Interviewer: How does a nanobody hold a surface that mixes charged side chains, exposed backbone and hydrophobic patches? The target is a DeoR family transcriptional regulator from Bacillota.

Target sequence: MLPAERRQFILDELYRNKAVAVNELAQQLDVTPMTIRRDLQLLEENGLVEKSHGGAILTESLVKEATYHNRKLVHIEEKQRMAEAALPLIESSMSLYIDAGTTNYELAVVMAKRPWDDLTVVTNDLAIAQVLTSVSGIEVIMLGGHIDAESDSSCGVFATHMVKQMHFDISFLGTQAITPDWRIMTANSEKIDVKRACVAASDKNILLADHSKFKKHKLYYIFDMWLLDMVISDYCAEAAEQQLFEEHQITFIHV

Starting nanobody: QVQLQESGGGLVQAGGSLRLSCAASGNVLKNSTMGWYRQAPGKERELVASIILERFTYYADSVKGRFTISRDNAKNTVYLQMNSLKPEDTAVYYCAARVKDYEYASGGIVYVKIYWGQGTQVTVSS

Predicted structure:
Amino acid sequence: MLPAERRQFILDELYRNKAVAVNELAQQLDVTPMTIRRDLQLLEENGLVEKSHGGAILTESLVKEATYHNRKLVHIEEKQRMAEAALPLIESSMSLYIDAGTTNYELAVVMAKRPWDDLTVVTNDLAIAQVLTSVSGIEVIMLGGHIDAESDSSCGVFATHMVKQMHFDISFLGTQAITPDWRIMTANSEKIDVKRACVAASDKNILLADHSKFKKHKLYYIFDMWLLDMVISDYCAEAAEQQLFEEHQITFIHV
Amino acid sequence: QVQLQESGGGLVQAGGSLRLSCAASGNVLKNSTMGWYRQAPGKERELVASIILERFTYYADSVKGRFTISRDNAKNTVYLQMNSLKPEDTAVYYCAARVKDYEYASGGIVYVKIYWGQGTQVTVSS
Repeated sequence: MLPAERRQFILDELYRNKAVAVNELAQQLDVTPMTIRRDLQLLEENGLVEKSHGGAILTESLVKEATYHNRKLVHIEEKQRMAEAALPLIESSMSLYIDAGTTNYELAVVMAKRPWDDLTVVTNDLAIAQVLTSVSGIEVIMLGGHIDAESDSSCGVFATHMVKQMHFDISFLGTQAITPDWRIMTANSEKIDVKRACVAASDKNILLADHSKFKKHKLYYIFDMWLLDMVISDYCAEAAEQQLFEEHQITFIHV
Repeated sequence: QVQLQESGGGLVQAGGSLRLSCAASGNVLKNSTMGWYRQAPGKERELVASIILERFTYYADSVKGRFTISRDNAKNTVYLQMNSLKPEDTAVYYCAARVKDYEYASGGIVYVKIYWGQGTQVTVSS
């Protein structure tokens, strides 16, 4: 079992049982307790779990978010469905912004499966840039600035300044949390201005967010969901919620 | 100000067809999500179809395969082709434009306004 597969098993077990124990995981996975402790330490450092004596529990933090590597381990099938639903929006000769995130990474993966003609992609995500730079017909522009090690993405004043000099047909955005009152939130204050600038620079703004982002809080407000044109998600909206999206003329695509 | 003017409504037999038109003022078509909504008596207004960008279309499940939204940028007009009409399609149909703008020089405040047409009656007799 690869380390990433083992960590996904631990997270799945944690979501199912609300807690995990080192010795039980070691026995189930046929590894040493030390191996499990290292996995839990990595998951805790990335904001996914809270260690306890002999195990771990799920964390709810306003100021922490899991690292890029660990977010790739979670909700993969949902992210792939969201990416496939977003792909038809993209046409050759467009200019795109693709925001950092493991959900948008899956969009980049499906984009890379075919050639394009004269497509320009701007991104602040190192992994997205790397995937797309080898694709026929895509020109990639990587935003400069400070690289946040937890998200492997550029942020801050230089990244924001670059975006302000640009115009996009579409931005594909991610989020860490959508509140019950439909506010887009982040745990990282350096992401606020870049995301606001991307929304302002784009003709259409499309959010890809899996269900786990809904009805959550983080410390920093970015903007209201009502500024978006489309949301693509596996979130099961209630009838009243769907009516609200329609009243604001937001297209909500359930996958 | 954006002005939207619907036309093409009327009375039609079940199984028939109608084509609704929505003429938009100014530059709204390029910068807007355009949509058709309907409101049957005693019901909430519901989305029927929308067109985002030049080619991405979305349809309510109740009309998929029967209705087609399209735009003609040269005529600044959005269309709803309605085929295989059913009595339950009877409603007032509204054109709507979602216009996004921002005051970049004043700090980049983004805002959204939704403009509605007056509506056109579609009546499908059994």

Designer: It has to cover the greasy patches while giving buried polar groups a partner. All structures and outcomes here are computed predictions, not measurements. Numbering runs sequentially along each chain, without an antibody scheme, and each round is compared with the parent sequence, the best design so far.

Interviewer: Is predicted binding weaker or stronger with isoleucine 109 to leucine?

Designer: Neither, so the parent stays. In CDR3, Ile109 has no lasting contact. Leucine reaches the target's Arg196, while the binder's Tyr58 loses the target's Ile253.

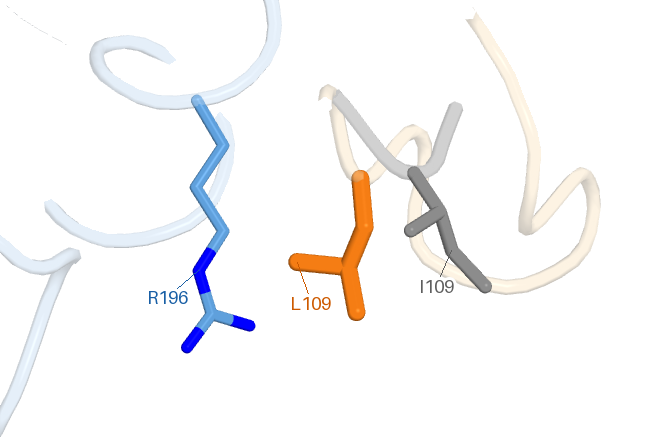
Isoleucine 109 to leucine near target Arg196, with the old side chain gray, the new one orange and target residues blue. The close-ups each come from a single predicted structure, whose polar contacts are dashed; the text counts only contacts that most of the models share.

Interviewer: Are threonine 33 to glutamate and glycine 108 to methionine bad news for predicted binding?

Designer: Yes, very bad: no reliable pose emerges, and both are dropped. Thr33 in CDR1 hydrogen-bonds to the target's Lys204, and Gly108 in CDR3 grazes its Ala200. Glutamate might be repelled by the target's nearby Asp229, but either replacement could be responsible.

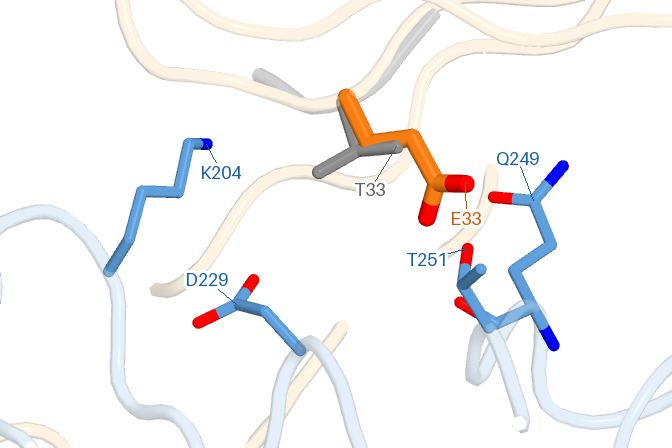
Threonine 33 to glutamate, overlaid on the parent's pose, with target Lys204, Asp229, Gln249 and Thr251.

Interviewer: Could tyrosine 58 to valine cost the binder some grip?

Designer: No, the predicted grip tightens, and Val58 enters the parent sequence. The CDR2 tyrosine rests against the target's Thr251 and Ile253, which valine only brushes. The binder's Leu47 gains a backbone hydrogen bond to the target's Glu246, though its Ile52 loses the target's Lys204. Perhaps the smaller side chain lets the surfaces settle together.

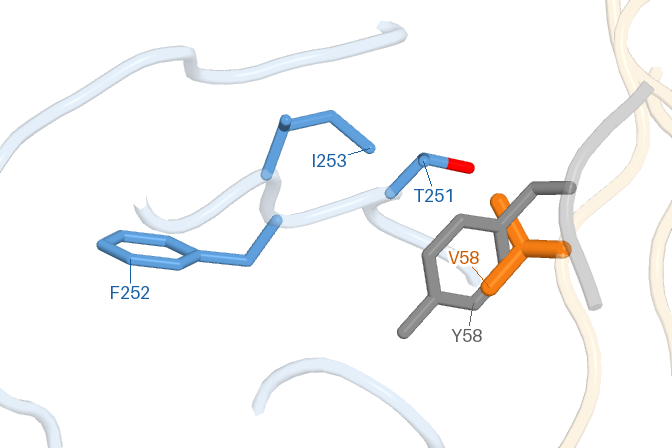
Tyrosine 58 to valine beside target Thr251, Phe252 and Ile253.

Interviewer: On this parent, is computed binding lower or higher after isoleucine 109 to leucine?

Designer: Essentially the same, so isoleucine stays. Neither side chain keeps a contact here, and the binder's Ile52 regains the target's Lys204 without evident benefit.

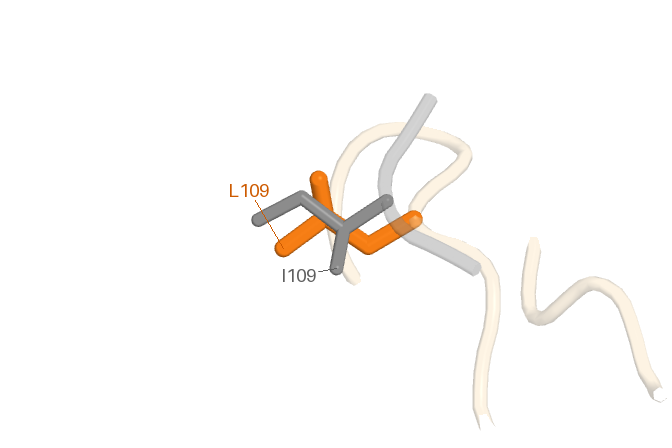
Isoleucine 109 to leucine, with no target residue close enough to draw.

Interviewer: Consider serine 32 to arginine with serine 50 to tyrosine. Do they raise, lower or preserve predicted binding?

Designer: They lower it sharply, leave no trustworthy pose and are discarded. Ser32 in CDR1 skims the target's Lys204, and Ser50 in CDR2 its Thr251. Arginine could meet a like charge and tyrosine could lack room, but the two effects cannot be separated.

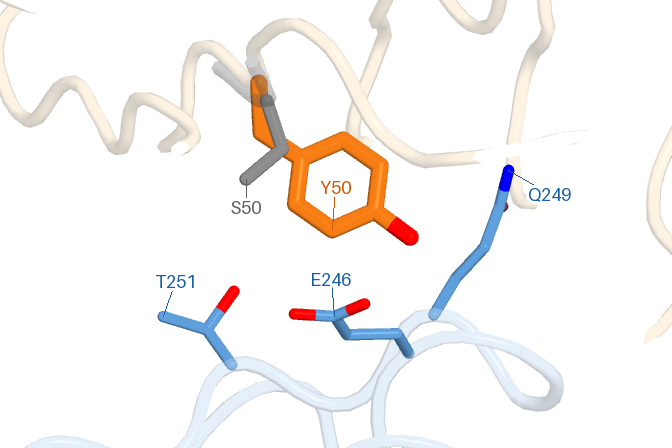
Serine 50 to tyrosine with target Glu246, Gln249 and Thr251.

Interviewer: Is modelled binding worse or better with asparagine 31 to serine?

Designer: Unchanged, and asparagine stays. This CDR1 residue hydrogen-bonds to the target's Lys204 through its own backbone, which serine does equally well.

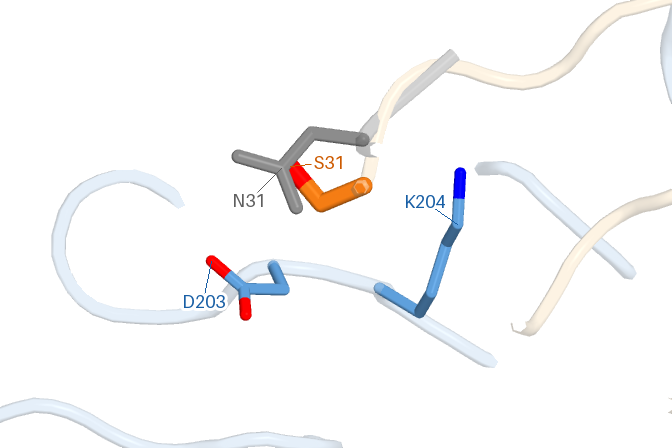
Asparagine 31 to serine beside target Asp203 and Lys204.

Interviewer: Weaker or stronger: the binder with arginine 98 to methionine and tyrosine 102 to valine?

Designer: Far weaker in prediction, with no dependable pose, so the parent stands. Both sit in CDR3. Arg98 forms a salt bridge with the target's Asp229 and hydrogen-bonds to the backbone of its Trp226, Leu227 and Leu228. Methionine's side chain can do neither. That is a plausible cause, but Tyr102, which lies against the target's Ala200, changes too.

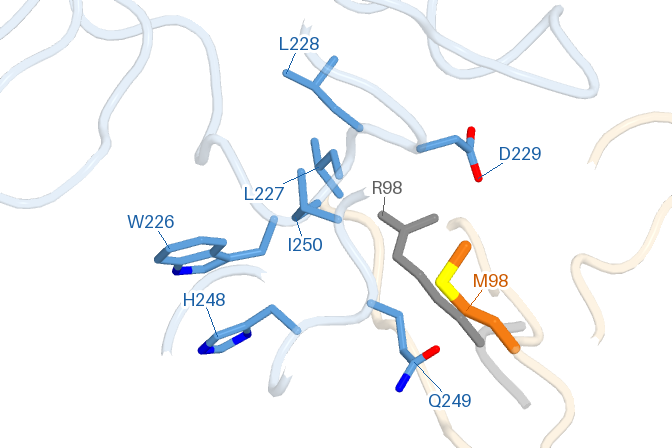
Arginine 98 to methionine among target Trp226 through Asp229 and His248 through Ile250.

Interviewer: Is threonine 33 to methionine bad news for predicted binding?

Designer: Yes, and threonine stays. In this parent it lightly touches the target's Lys204, Asp229 and Gln249. Methionine leans on Gln249, while the binder's Arg98 loses its packing against Asp229. A long side chain may crowd this polar spot.

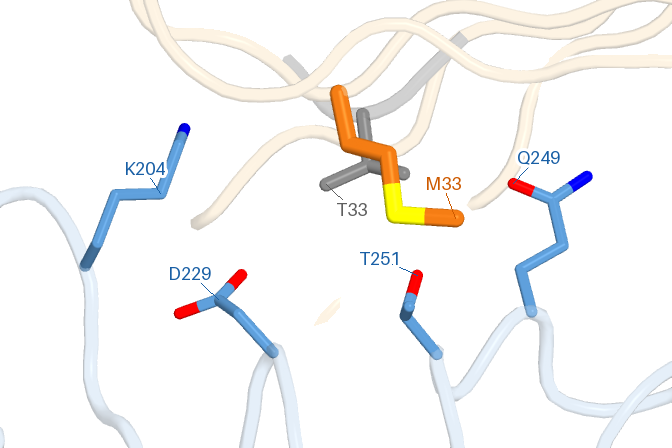
Threonine 33 to methionine with target Lys204, Asp229, Gln249 and Thr251.

Interviewer: Could valine 112 to leucine loosen the hold on the target?

Designer: Yes, the modelled grip loosens, so valine remains. Both side chains meet the target's Leu227 from CDR3, but the binder's Arg98 again loses its packing against the target's Asp229. Leucine branches farther from the backbone, and that shape may fit less well.

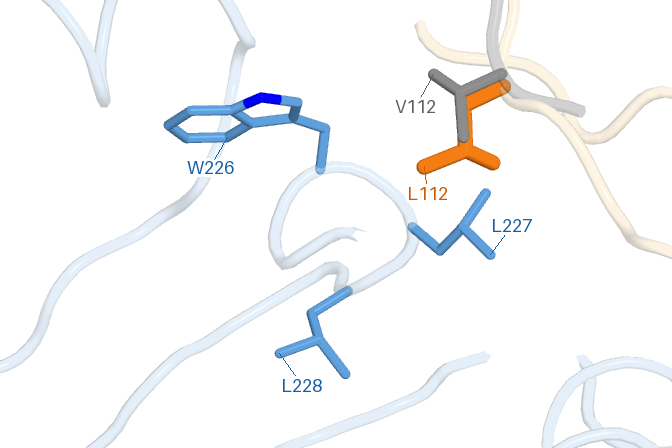
Valine 112 to leucine beside target Trp226, Leu227 and Leu228.

Interviewer: Is predicted binding lower or higher after arginine 55 to histidine and glycine 108 to tyrosine?

Designer: Higher, and both are carried forward. Arg55 in CDR2 has no stable contact in this parent, whereas histidine grazes the target's Glu91. Tyr108 trades glycine's faint touch on the target's Ala200 for packing against its Lys164. Either could help. The binder's Ile52 regains the target's Lys204, and its Tyr37 loses the target's Glu246. Arg98's packing against Asp229 goes here too, so that loss alone hardly explains the earlier setbacks.

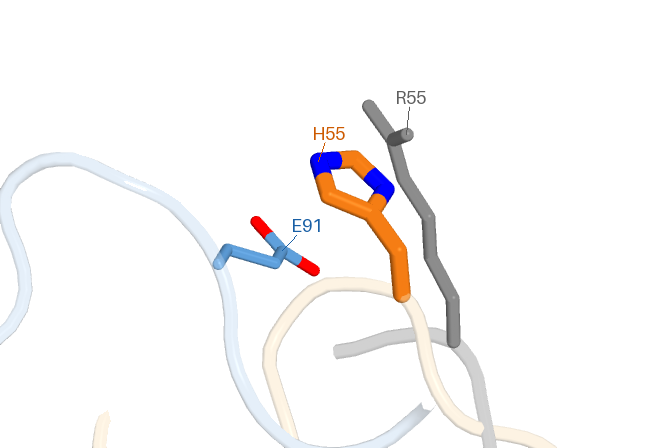
Arginine 55 to histidine near target Glu91.

Interviewer: Consider threonine 57 to serine with valine 112 to isoleucine. What happens to predicted binding?

Designer: It rises, and both join the parent sequence. Position 57 in CDR2 makes no lasting contact either way. Ile112 still meets the target's Leu227 and, unlike leucine, keeps valine's branching near the backbone, which may suit the site. The binder's Val58 now rests on the target's Thr251, and its Ile52 shifts from the target's Lys204 to Met230. Neither replacement can claim sole credit.

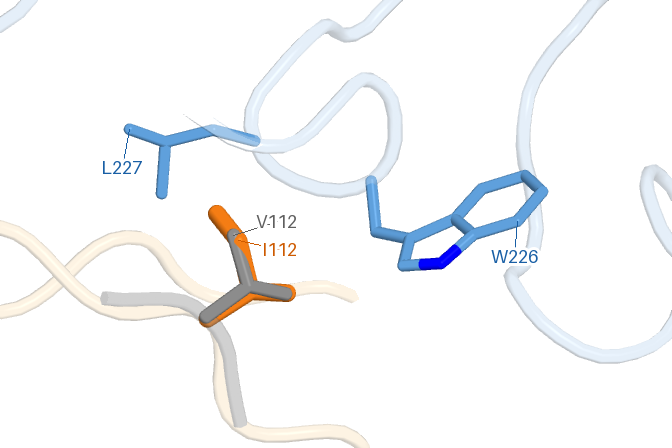
Valine 112 to isoleucine beside target Trp226 and Leu227.

Interviewer: Is computed binding worse or better with leucine 53 to phenylalanine and alanine 97 to proline?

Designer: Worse, so neither is kept. In CDR2, Phe53 retains leucine's contacts with the target's Leu89 and Ile170 and adds its Lys204 and Ile206. At the base of CDR3, proline just brushes the target's Gln249, as alanine does. Among other shifts, the binder's Ile52, His55 and Arg98 each lose a contact. The ring's bulk or proline's rigidity might disturb the fit.

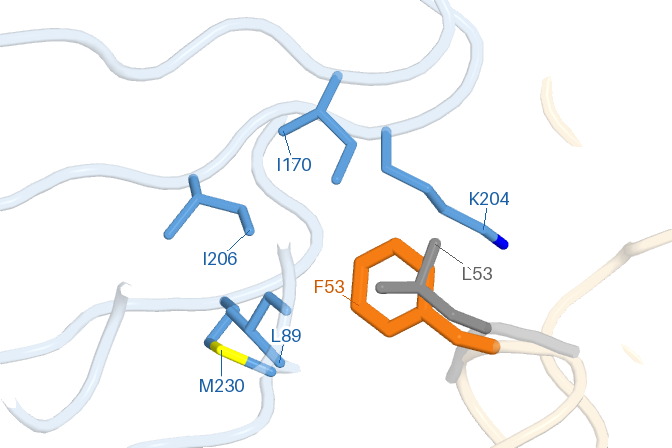
Leucine 53 to phenylalanine among target Leu89, Ile170, Lys204, Ile206 and Met230.

Interviewer: Do isoleucine 109 to leucine and tyrosine 111 to serine make predicted binding weaker or stronger?

Designer: Neither, and the parent stays. Position 109 again holds no contact, and serine gives up only Tyr111's light touch on the target's Leu227. These CDR3 side chains seem peripheral.

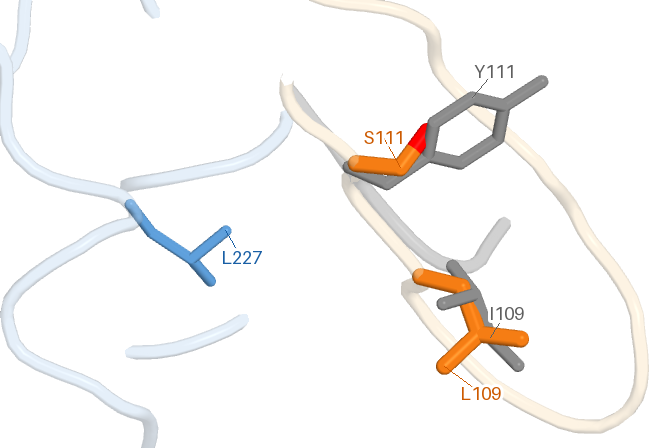
Tyrosine 111 to serine and isoleucine 109 to leucine, with target Leu227.

Interviewer: Is arginine 98 to glycine bad news for modelled binding?

Designer: Yes, so arginine stays. Glycine keeps a backbone hydrogen bond to the target's Gln249, but loses the salt bridge to its Asp229 and the bonds to the backbone of its Trp226, Leu228 and His248. New contacts from the binder's Tyr37 and Leu47 to the target's Glu246 apparently cannot compensate.

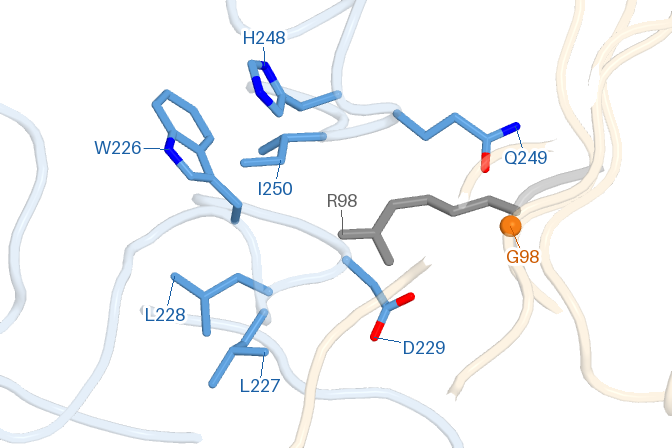
Arginine 98 to glycine among target Trp226 through Asp229 and His248 through Ile250.

Interviewer: Which design comes out best overall?

Designer: The one carrying His55, Ser57, Val58, Tyr108 and Ile112. Its predicted binding is far better than the starting nanobody's, with a confidently modelled interface.

Final sequence: QVQLQESGGGLVQAGGSLRLSCAASGNVLKNSTMGWYRQAPGKERELVASIILEHFSVYADSVKGRFTISRDNAKNTVYLQMNSLKPEDTAVYYCAARVKDYEYASGYIVYIKIYWGQGTQVTVSS

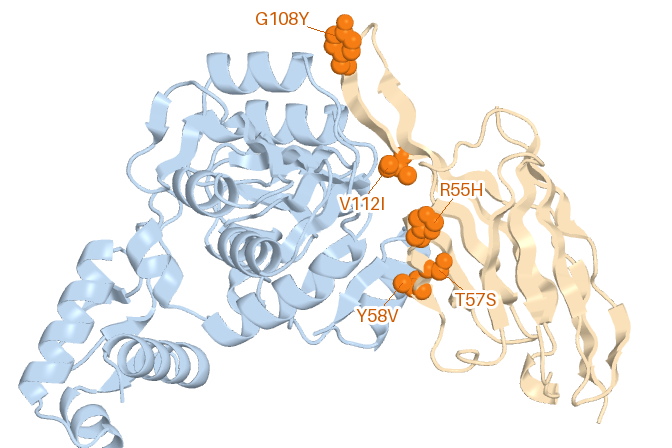
The final complex, with the target pale blue, the binder pale orange and side chains that differ from the start as orange spheres.

Interviewer: What does this target want from a binder?

Designer: The predictions favor arginine at binder position 98, pairing with the target's Asp229 and the surrounding backbone. The binder's Lys100 and Tyr102 also bond to target backbone, and its small, polar Thr33 bonds to the target's Lys204.

Around these, they favor hydrophobic side chains of the right shape. The binder's Val110 and Ile112 cover the target's Leu227, its Ile52, Leu53 and Phe56 cover the patch formed by Leu89, Ile170 and Met230, and its compact Val58 meets Thr251. Binder positions 31, 109 and 111 tolerate the replacements tried.

The predictions argue against removing Arg98, lengthening residue 33 or placing leucine at 112. Bulk at 32, 50 or 53 and proline at 97 are suspect, though only tried in pairs.